Side-chain swaps in a nanobody against a Gp6-like connector protein

The target is the Gp6-like head-tail connector protein from Eubacteriales.

Target sequence: MELKELKSRVRVKADTADEEIKGLVAACESDMRMRGIYGTEADPLYAQAIVLYCKANYGYDDNTERFREAYESLRDSMALSGDYSLGVMGYGG

Starting nanobody, numbered sequentially rather than by an antibody scheme: QLQLVESGGGLVQAGGSMRLSCAASRNIDYFIVGWHRQAPGKQRELVAKILKTYTYYADSVKGRFTISRDNTKNTVYLQMNSLKVEDTAVYYCAAYDVYDVERYWGQGTQVTVSS

Modelled complex:
């Protein structure tokens, strides 16, 4: 998923936000790795997890808690599977 | 804007089997779909859930219940084997849309296990 597409899905227009959004993606991936989730944004659910994380942590939004709960629900369901493990998704990448 | 209809409940003897179905009004391929149950005087509890092929079971039903899905029919199933009186409850289908961040519930179906 390209940065332009991610910004659109998160409802962020400003180019000045790019580095903050990239930082949130890295933080999201770190959080998923801590639970053994190794995937790529080519997987729609992996991409959606990143979108939800960014929505929960970027800007001021009355729905922040709702997005955080959705992210955690999706992340935890993904972690229950071996489909995102280091061996399945390819390591050293 | 998503409707869920449970079916397959009823009366069964202990040790018996029963299959519940949850039919969705549209595609639920990327929903987290679960079965919850509520026994008289108890809080509703998660029994099993599925996302794609990833499944979870509560300890109380592990090894006896199997959740599965047929995406061509937008339907999720709960196969219940080796039923116990303690499994008596109203069983609810729930679907969580992780894109729209919405949760939907079915009307529930009664499962009664007699000794």
């Amino acid at each position: 998923m390209e940065l332009k597409e991610l910004k659109s899905r998160v409802r962020v227009k400003a180019d000045t936000a790019d580095e903050e959004i990239k930082g949130l993606v890295a933080a999201c991936e770190s959080d998923m790795r801590m639970r053994g989730i190794y995937g790529t944004e080519a997987d729609p659910l992996y991409a959606q997890a990143i979108v939800l994380y960014c929505k929960a942590n970027y800007g001021y939004d009355d729905n922040t808690e709702r997005f955080r709960e959705a992210y955690e629900s999706l992340r935890d369901s993904m972690a229950l599977s071996g489909d995102y493990s280091l061996g399945v998704m390819g390591y050293g990448g | 804007q998503l409707q869920l209809v449970e079916s397959g409940g009823g009366l069964v003897q202990a040790g018996g089997s029963m299959r519940l179905s949850c039919a969705a009004s549209r595609n639920i391929d990327y929903f987290i779909v679960g079965w919850h149950r509520q026994a008289p005087g108890k809080q509703r509890e998660l029994v099993a859930k599925i996302l794609k092929t990833y499944t979870y079971y509560a300890d109380s039903v592990k090894g006896r219940f199997t959740i599965s899905r047929d995406n061509t029919k937008n339907t999720v199933y709960l196969q219940m084997n080796s039923l116990k009186v303690e499994d008596t409850a109203v069983y609810y289908c729930a679907a969580y849309d992780v894109y729209d961040v919405e949760r939907y519930w079915g009307q529930g179906t009664q499962v009664t296990v007699s000794s």

All structures and outcomes here are inferred from computer predictions, not measured.

Problem. With the starting nanobody as baseline, what follows from swapping Tyr56 to Phe in CDR2 and Tyr96 to Trp in CDR3?

Solution. Predicted binding is greatly reduced. In the baseline, Tyr56 rests on target Leu80, and Tyr96 on the target's helical Ala70 and Ser73. The mutant cannot be placed reliably, so its contacts cannot show which swap is responsible. Neither is kept.

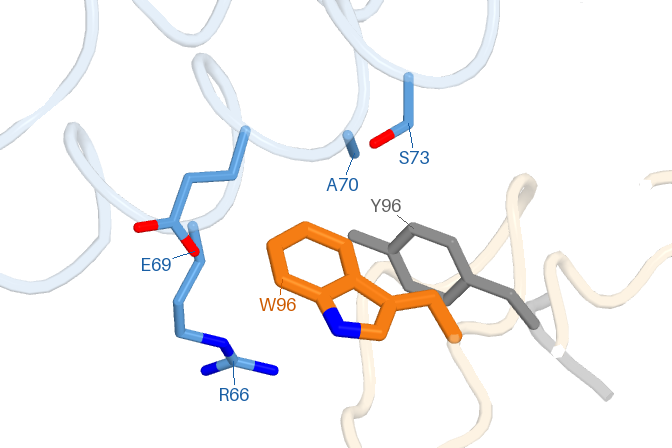
Tyr96 to Trp, with the old side chain gray, the new one orange, and target Arg66, Glu69, Ala70 and Ser73 blue. Here and below, any dashes link polar atoms that lie close in one sampled model; some don't hold up in repeat predictions, and the text doesn't count them.

Problem. How do Tyr54 to Arg in CDR2 and Asp100 to Glu in CDR3 fare?

Solution. The mutant comes out ahead in the prediction and becomes the baseline. Arg54 still touches target Met78 and Tyr84 but lacks the tyrosine's hydrogen bond to the latter, while Glu100 retains the backbone hydrogen bond to target Arg66. Target Ser77 gains packing from binder Ile32 and a hydrogen bond from binder Lys49. These additions may help, though neither swap can be credited alone.

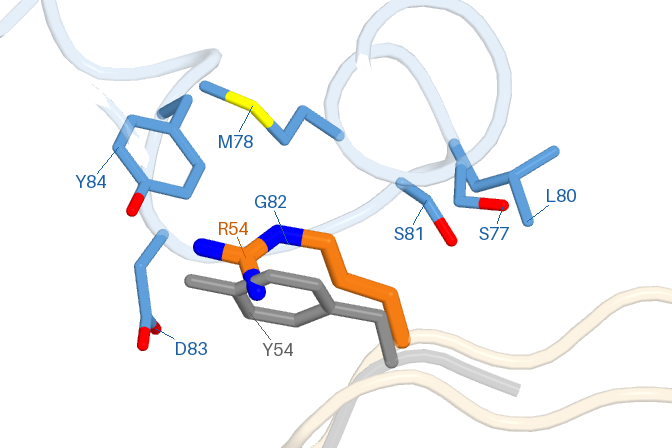
Tyr54 to Arg beside target Met78, Ser81, Asp83 and Tyr84.

Problem. What happens with Ile32 to Tyr in CDR1 and Val101 to Thr in CDR3?

Solution. This mutant is predicted to bind far more weakly and is dropped. Ile32 normally meets target Ser73 and Ser77, and Val101 lies against target Arg66, Phe67 and Ala70. No dependable arrangement emerges for the mutant. Crowding by tyrosine or a threonine hydroxyl in a largely nonpolar spot could each be the cause.

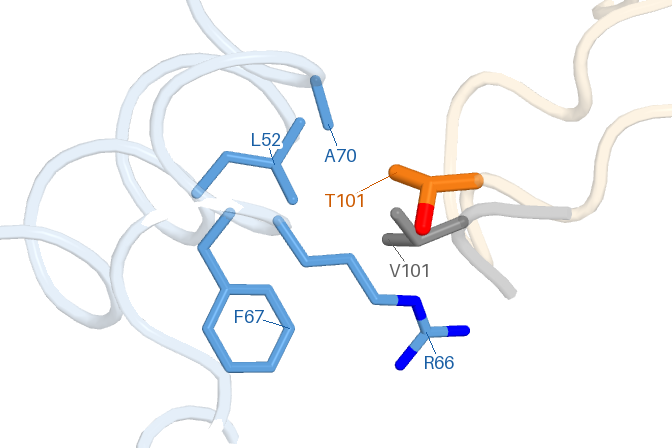
Val101 to Thr, overlaid on the baseline pose, near target Leu52, Arg66, Phe67 and Ala70.

Problem. What is the effect of Arg54 to Tyr with Val101 to Tyr?

Solution. Predicted binding falls sharply, so the baseline stands. Arg54 on target Met78 and Tyr84, and Val101 by target Phe67, give way to an uncertain pose. Since the starting design accommodates Tyr54, suspicion falls on the bulky ring at 101, although that swap is not tested alone.

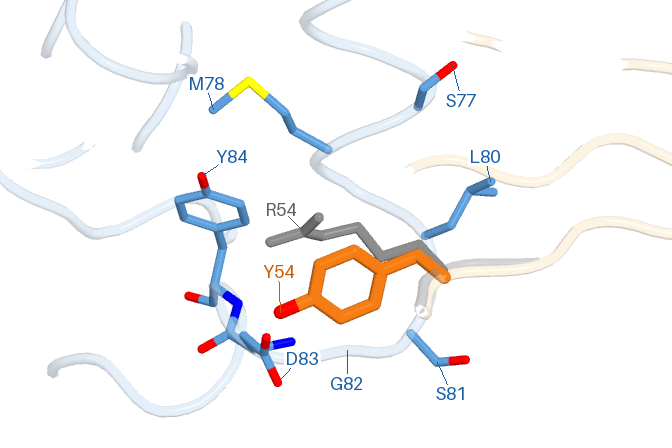
Arg54 to Tyr, overlaid on the baseline pose, near target Met78, Asp83 and Tyr84.

Problem. What does Tyr96 to Leu do by itself?

Solution. It reduces predicted binding and is not kept. Leucine holds on to target Ala70 but loses target Ser73. Binder Ile32 and Lys49 also let go of target Ser77, though some contacts form elsewhere. The flat tyrosine ring probably covers these small helical residues better than a branched chain does.

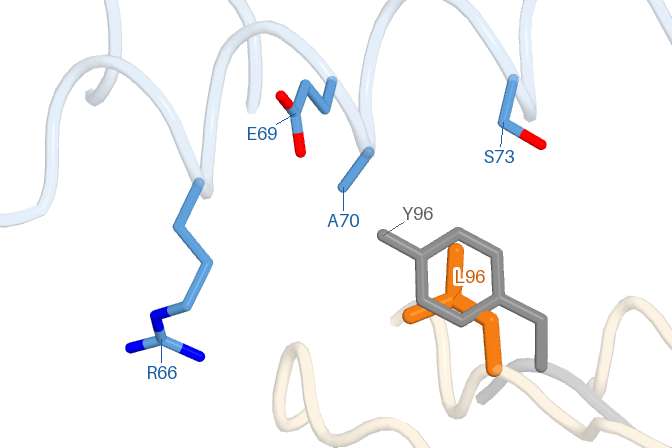
Tyr96 to Leu opposite target Ala70 and Ser73.

Problem. How does Val98 to His, in CDR3, compare with the baseline?

Solution. It comes out far behind in the prediction and is discarded. Val98 touches target Leu74 while its backbone hydrogen-bonds to target Gln48. Histidine leaves the complex poorly defined, perhaps because a larger, polar ring cannot fit a close nonpolar contact.

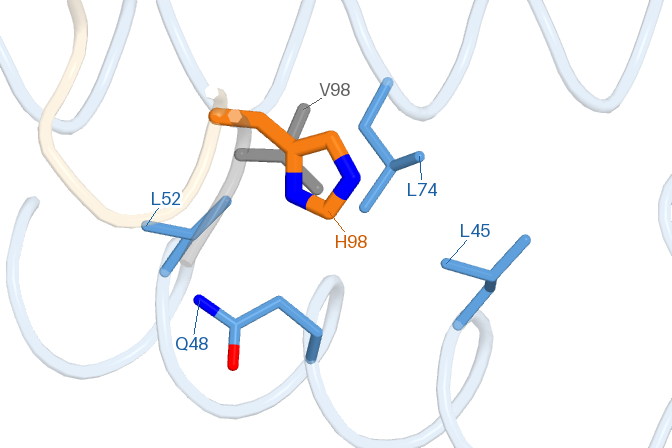
Val98 to His among target Leu45, Gln48, Leu52 and Leu74.

Problem. What about the neighboring swap, Tyr99 to Phe?

Solution. Predicted binding is improved, and Phe99 joins the baseline. Tyrosine lies on target Gln48 and hydrogen-bonds to the backbone of target Pro44. Phenylalanine gives up that bond but packs against target Pro44, Leu45 and Gln48. Without its hydroxyl, the ring seems to settle better onto this mostly nonpolar patch.

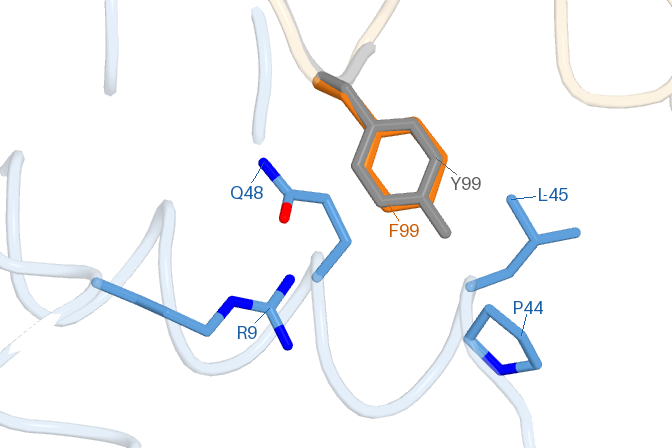
Tyr99 to Phe with target Arg9, Pro44, Leu45 and Gln48.

Problem. What comes of three CDR2 swaps together, Thr53 to Ser, Arg54 to Gly and Tyr56 to Asp?

Solution. The mutant is predicted to bind more tightly, and all three carry forward. Thr53 has no consistent partner, whereas Ser53 hydrogen-bonds to target Ser81 and Asp83. Gly54 only grazes the target, surrendering the broad packing and the salt bridge to target Asp83 that arginine makes in the preceding baseline. Asp56 stays on target Leu80. Glycine may let the loop bend to position the serine, but the contributions cannot be separated.

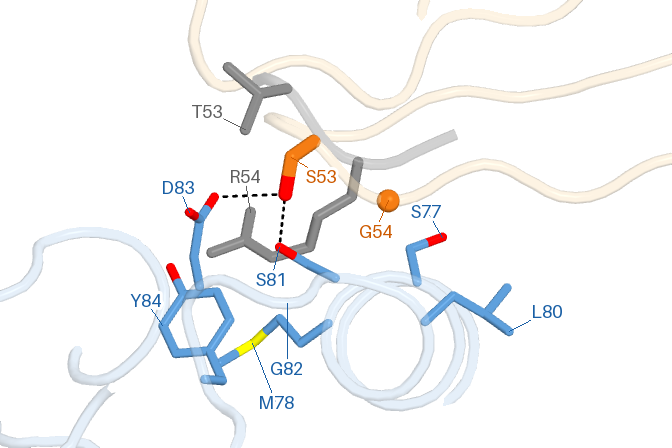
Arg54 to Gly and Thr53 to Ser beside target Leu80, Ser81, Asp83 and Tyr84.

Problem. How does Phe99 to His fare?

Solution. Predicted binding is much weaker, so phenylalanine stays. Its packing on target Pro44, Leu45 and Gln48 has no reliable counterpart in the mutant, whose placement is uncertain. Both tyrosine and phenylalanine fit here, which suggests that histidine is too small or too polar.

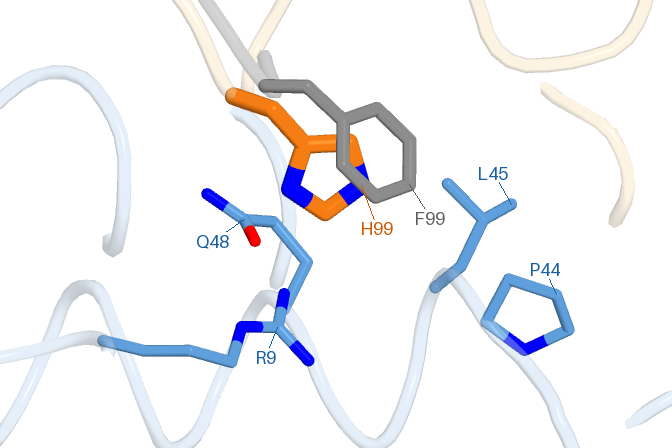
Phe99 to His, overlaid on the baseline pose, near target Pro44, Leu45 and Gln48.

Problem. What results from combining Ser53 to Thr, Thr55 to Ser and Tyr96 to Leu?

Solution. The combination falls far behind in the prediction and is set aside. Thr53 only brushes target Ser81 and Asp83, where serine makes hydrogen bonds. Leu96 skims target Ser73 instead of lying on the helix, and binder position 55 remains peripheral. Leu96 is unfavorable alone in an earlier baseline, and the missing hydrogen bonds plausibly add to the cost.

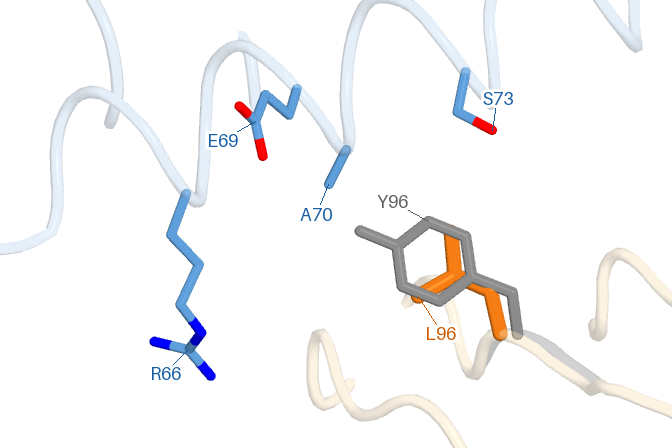
Tyr96 to Leu near target Arg66, Glu69, Ala70 and Ser73.

Problem. What does Leu51 to Asn do in CDR2?

Solution. It greatly reduces predicted binding and is dropped. Leucine spans target Leu45, Ser77 and Met78. Asparagine hydrogen-bonds to the side chain and backbone of that serine but loses both nonpolar partners, and binder Lys52 also leaves target Leu45. The new bonds apparently cannot repay the lost hydrophobic packing.

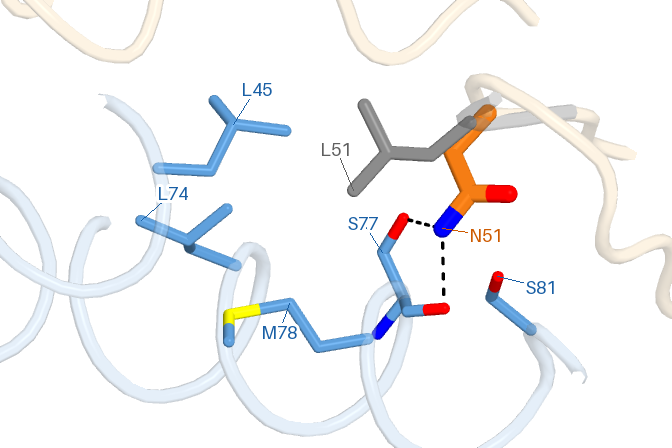
Leu51 to Asn among target Leu45, Ser77 and Met78.

Problem. Where does Ser53 to Glu leave the design?

Solution. Predicted binding is about unchanged, and serine is retained. Glutamate loses the hydrogen bonds to target Ser81 and Asp83 and sits against the latter's like charge. A new salt bridge from binder Lys52 to that aspartate may compensate.

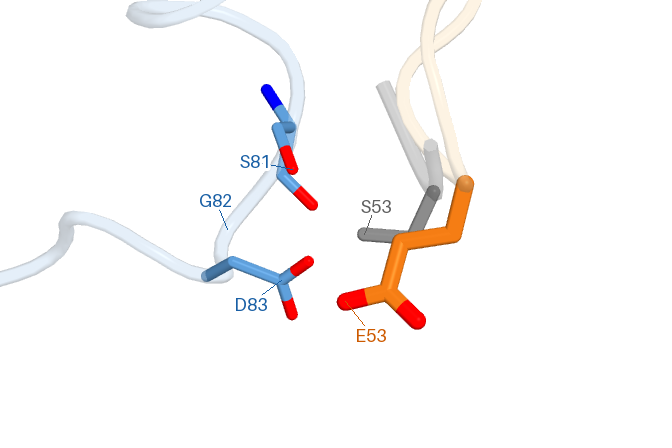
Ser53 to Glu beside target Ser81, Gly82 and Asp83.

Problem. How do Thr55 to Val and Val101 to Ile perform?

Solution. They come out about level in the prediction and are not adopted. Either residue at 55 scarcely reaches target Leu80. Ile101 keeps valine's contacts and adds target Leu52, but binder Glu102 loses its salt bridge to target Arg66, so gains and losses may cancel.

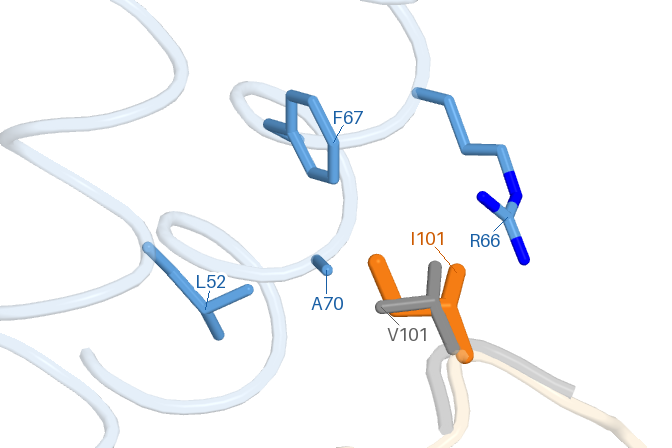
Val101 to Ile with target Leu52, Arg66, Phe67 and Ala70.

Problem. What is the effect of Thr55 to Tyr?

Solution. Predicted binding hardly moves, and the baseline stays. Like threonine, tyrosine makes only glancing contact with target Leu80, which probably explains the tolerance, even though binder Leu51 loses touch with target Met78.

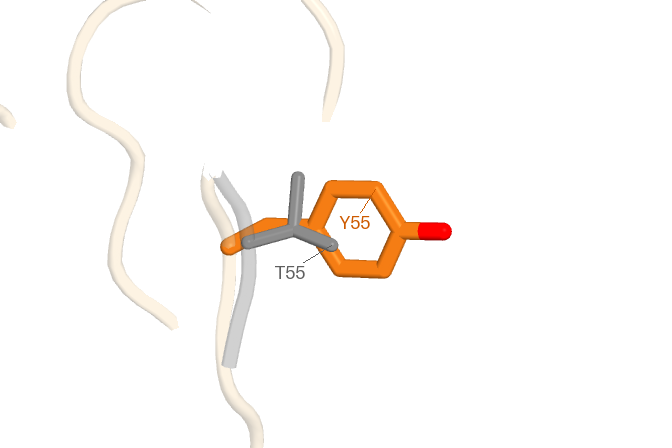
Thr55 to Tyr, with no target residue near enough to draw.

Problem. What follows from Tyr30 to Met in CDR1?

Solution. The mutant is predicted to bind about equally well and is not carried forward. Methionine preserves the contact with target Leu45 and adds target Pro44, while binder Leu51 slips off target Met78. Either side chain seems to supply enough nonpolar surface.

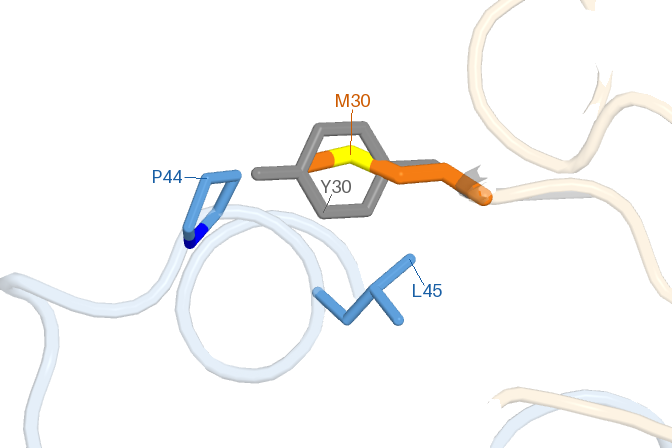
Tyr30 to Met beside target Pro44 and Leu45.

Problem. What happens with Lys52 to Tyr and Asp56 to Ala in CDR2?

Solution. Predicted binding is essentially unchanged, so neither is kept. Tyr52 retains lysine's packing on target Leu45 and Tyr84, reaches target Asp83 and hydrogen-bonds to target Asp43. The shorter Ala56 nearly loses target Leu80. The swaps may offset each other, or both may matter little.

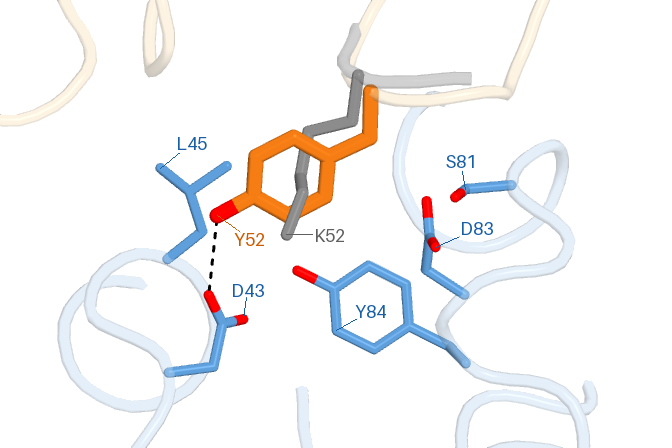
Lys52 to Tyr among target Asp43, Leu45, Asp83 and Tyr84.

The best design overall carries Thr53 to Ser, Tyr54 to Gly, Tyr56 to Asp, Tyr99 to Phe and Asp100 to Glu. It is predicted to bind far more tightly than the start, with a confidently modelled interface.

Final sequence: QLQLVESGGGLVQAGGSMRLSCAASRNIDYFIVGWHRQAPGKQRELVAKILKSGTDYADSVKGRFTISRDNTKNTVYLQMNSLKVEDTAVYYCAAYDVFEVERYWGQGTQVTVSS

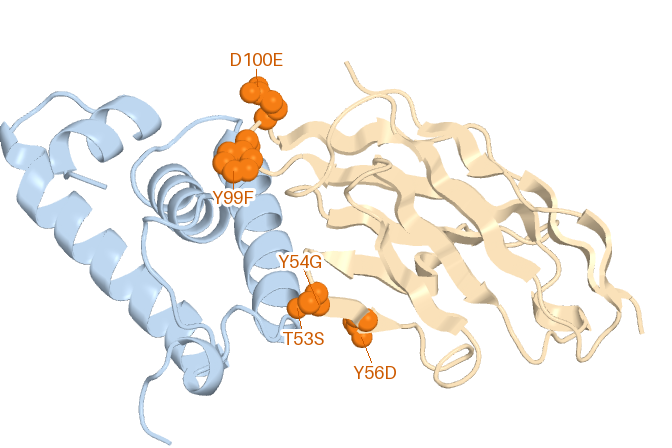
The final complex, with the target pale blue, the binder pale orange and the side chains that differ from the start as orange spheres.

Against this target, the predictions favor well-fitted nonpolar side chains on its helices. These include binder Leu51 on target Leu45 and Met78, Val98 on target Leu74, Phe99 on target Pro44, Leu45 and Gln48, and the ring of Tyr96 over target Ala70 and Ser73. Valine or isoleucine suits binder position 101, whose backbone joins that of Glu100 in hydrogen-bonding to target Arg66. Opposite the target loop bearing Ser81 and Asp83, the favored combination is the small set of Ser53, Gly54 and Asp56, while binder positions 30 and 55 tolerate the alternatives tried alone.

The predictions argue against asparagine at binder position 51, histidine at 98 or 99, and leucine at 96. Tryptophan at 96, tyrosine at 32, and threonine or tyrosine at 101 are also suspect, though each appears only alongside another swap.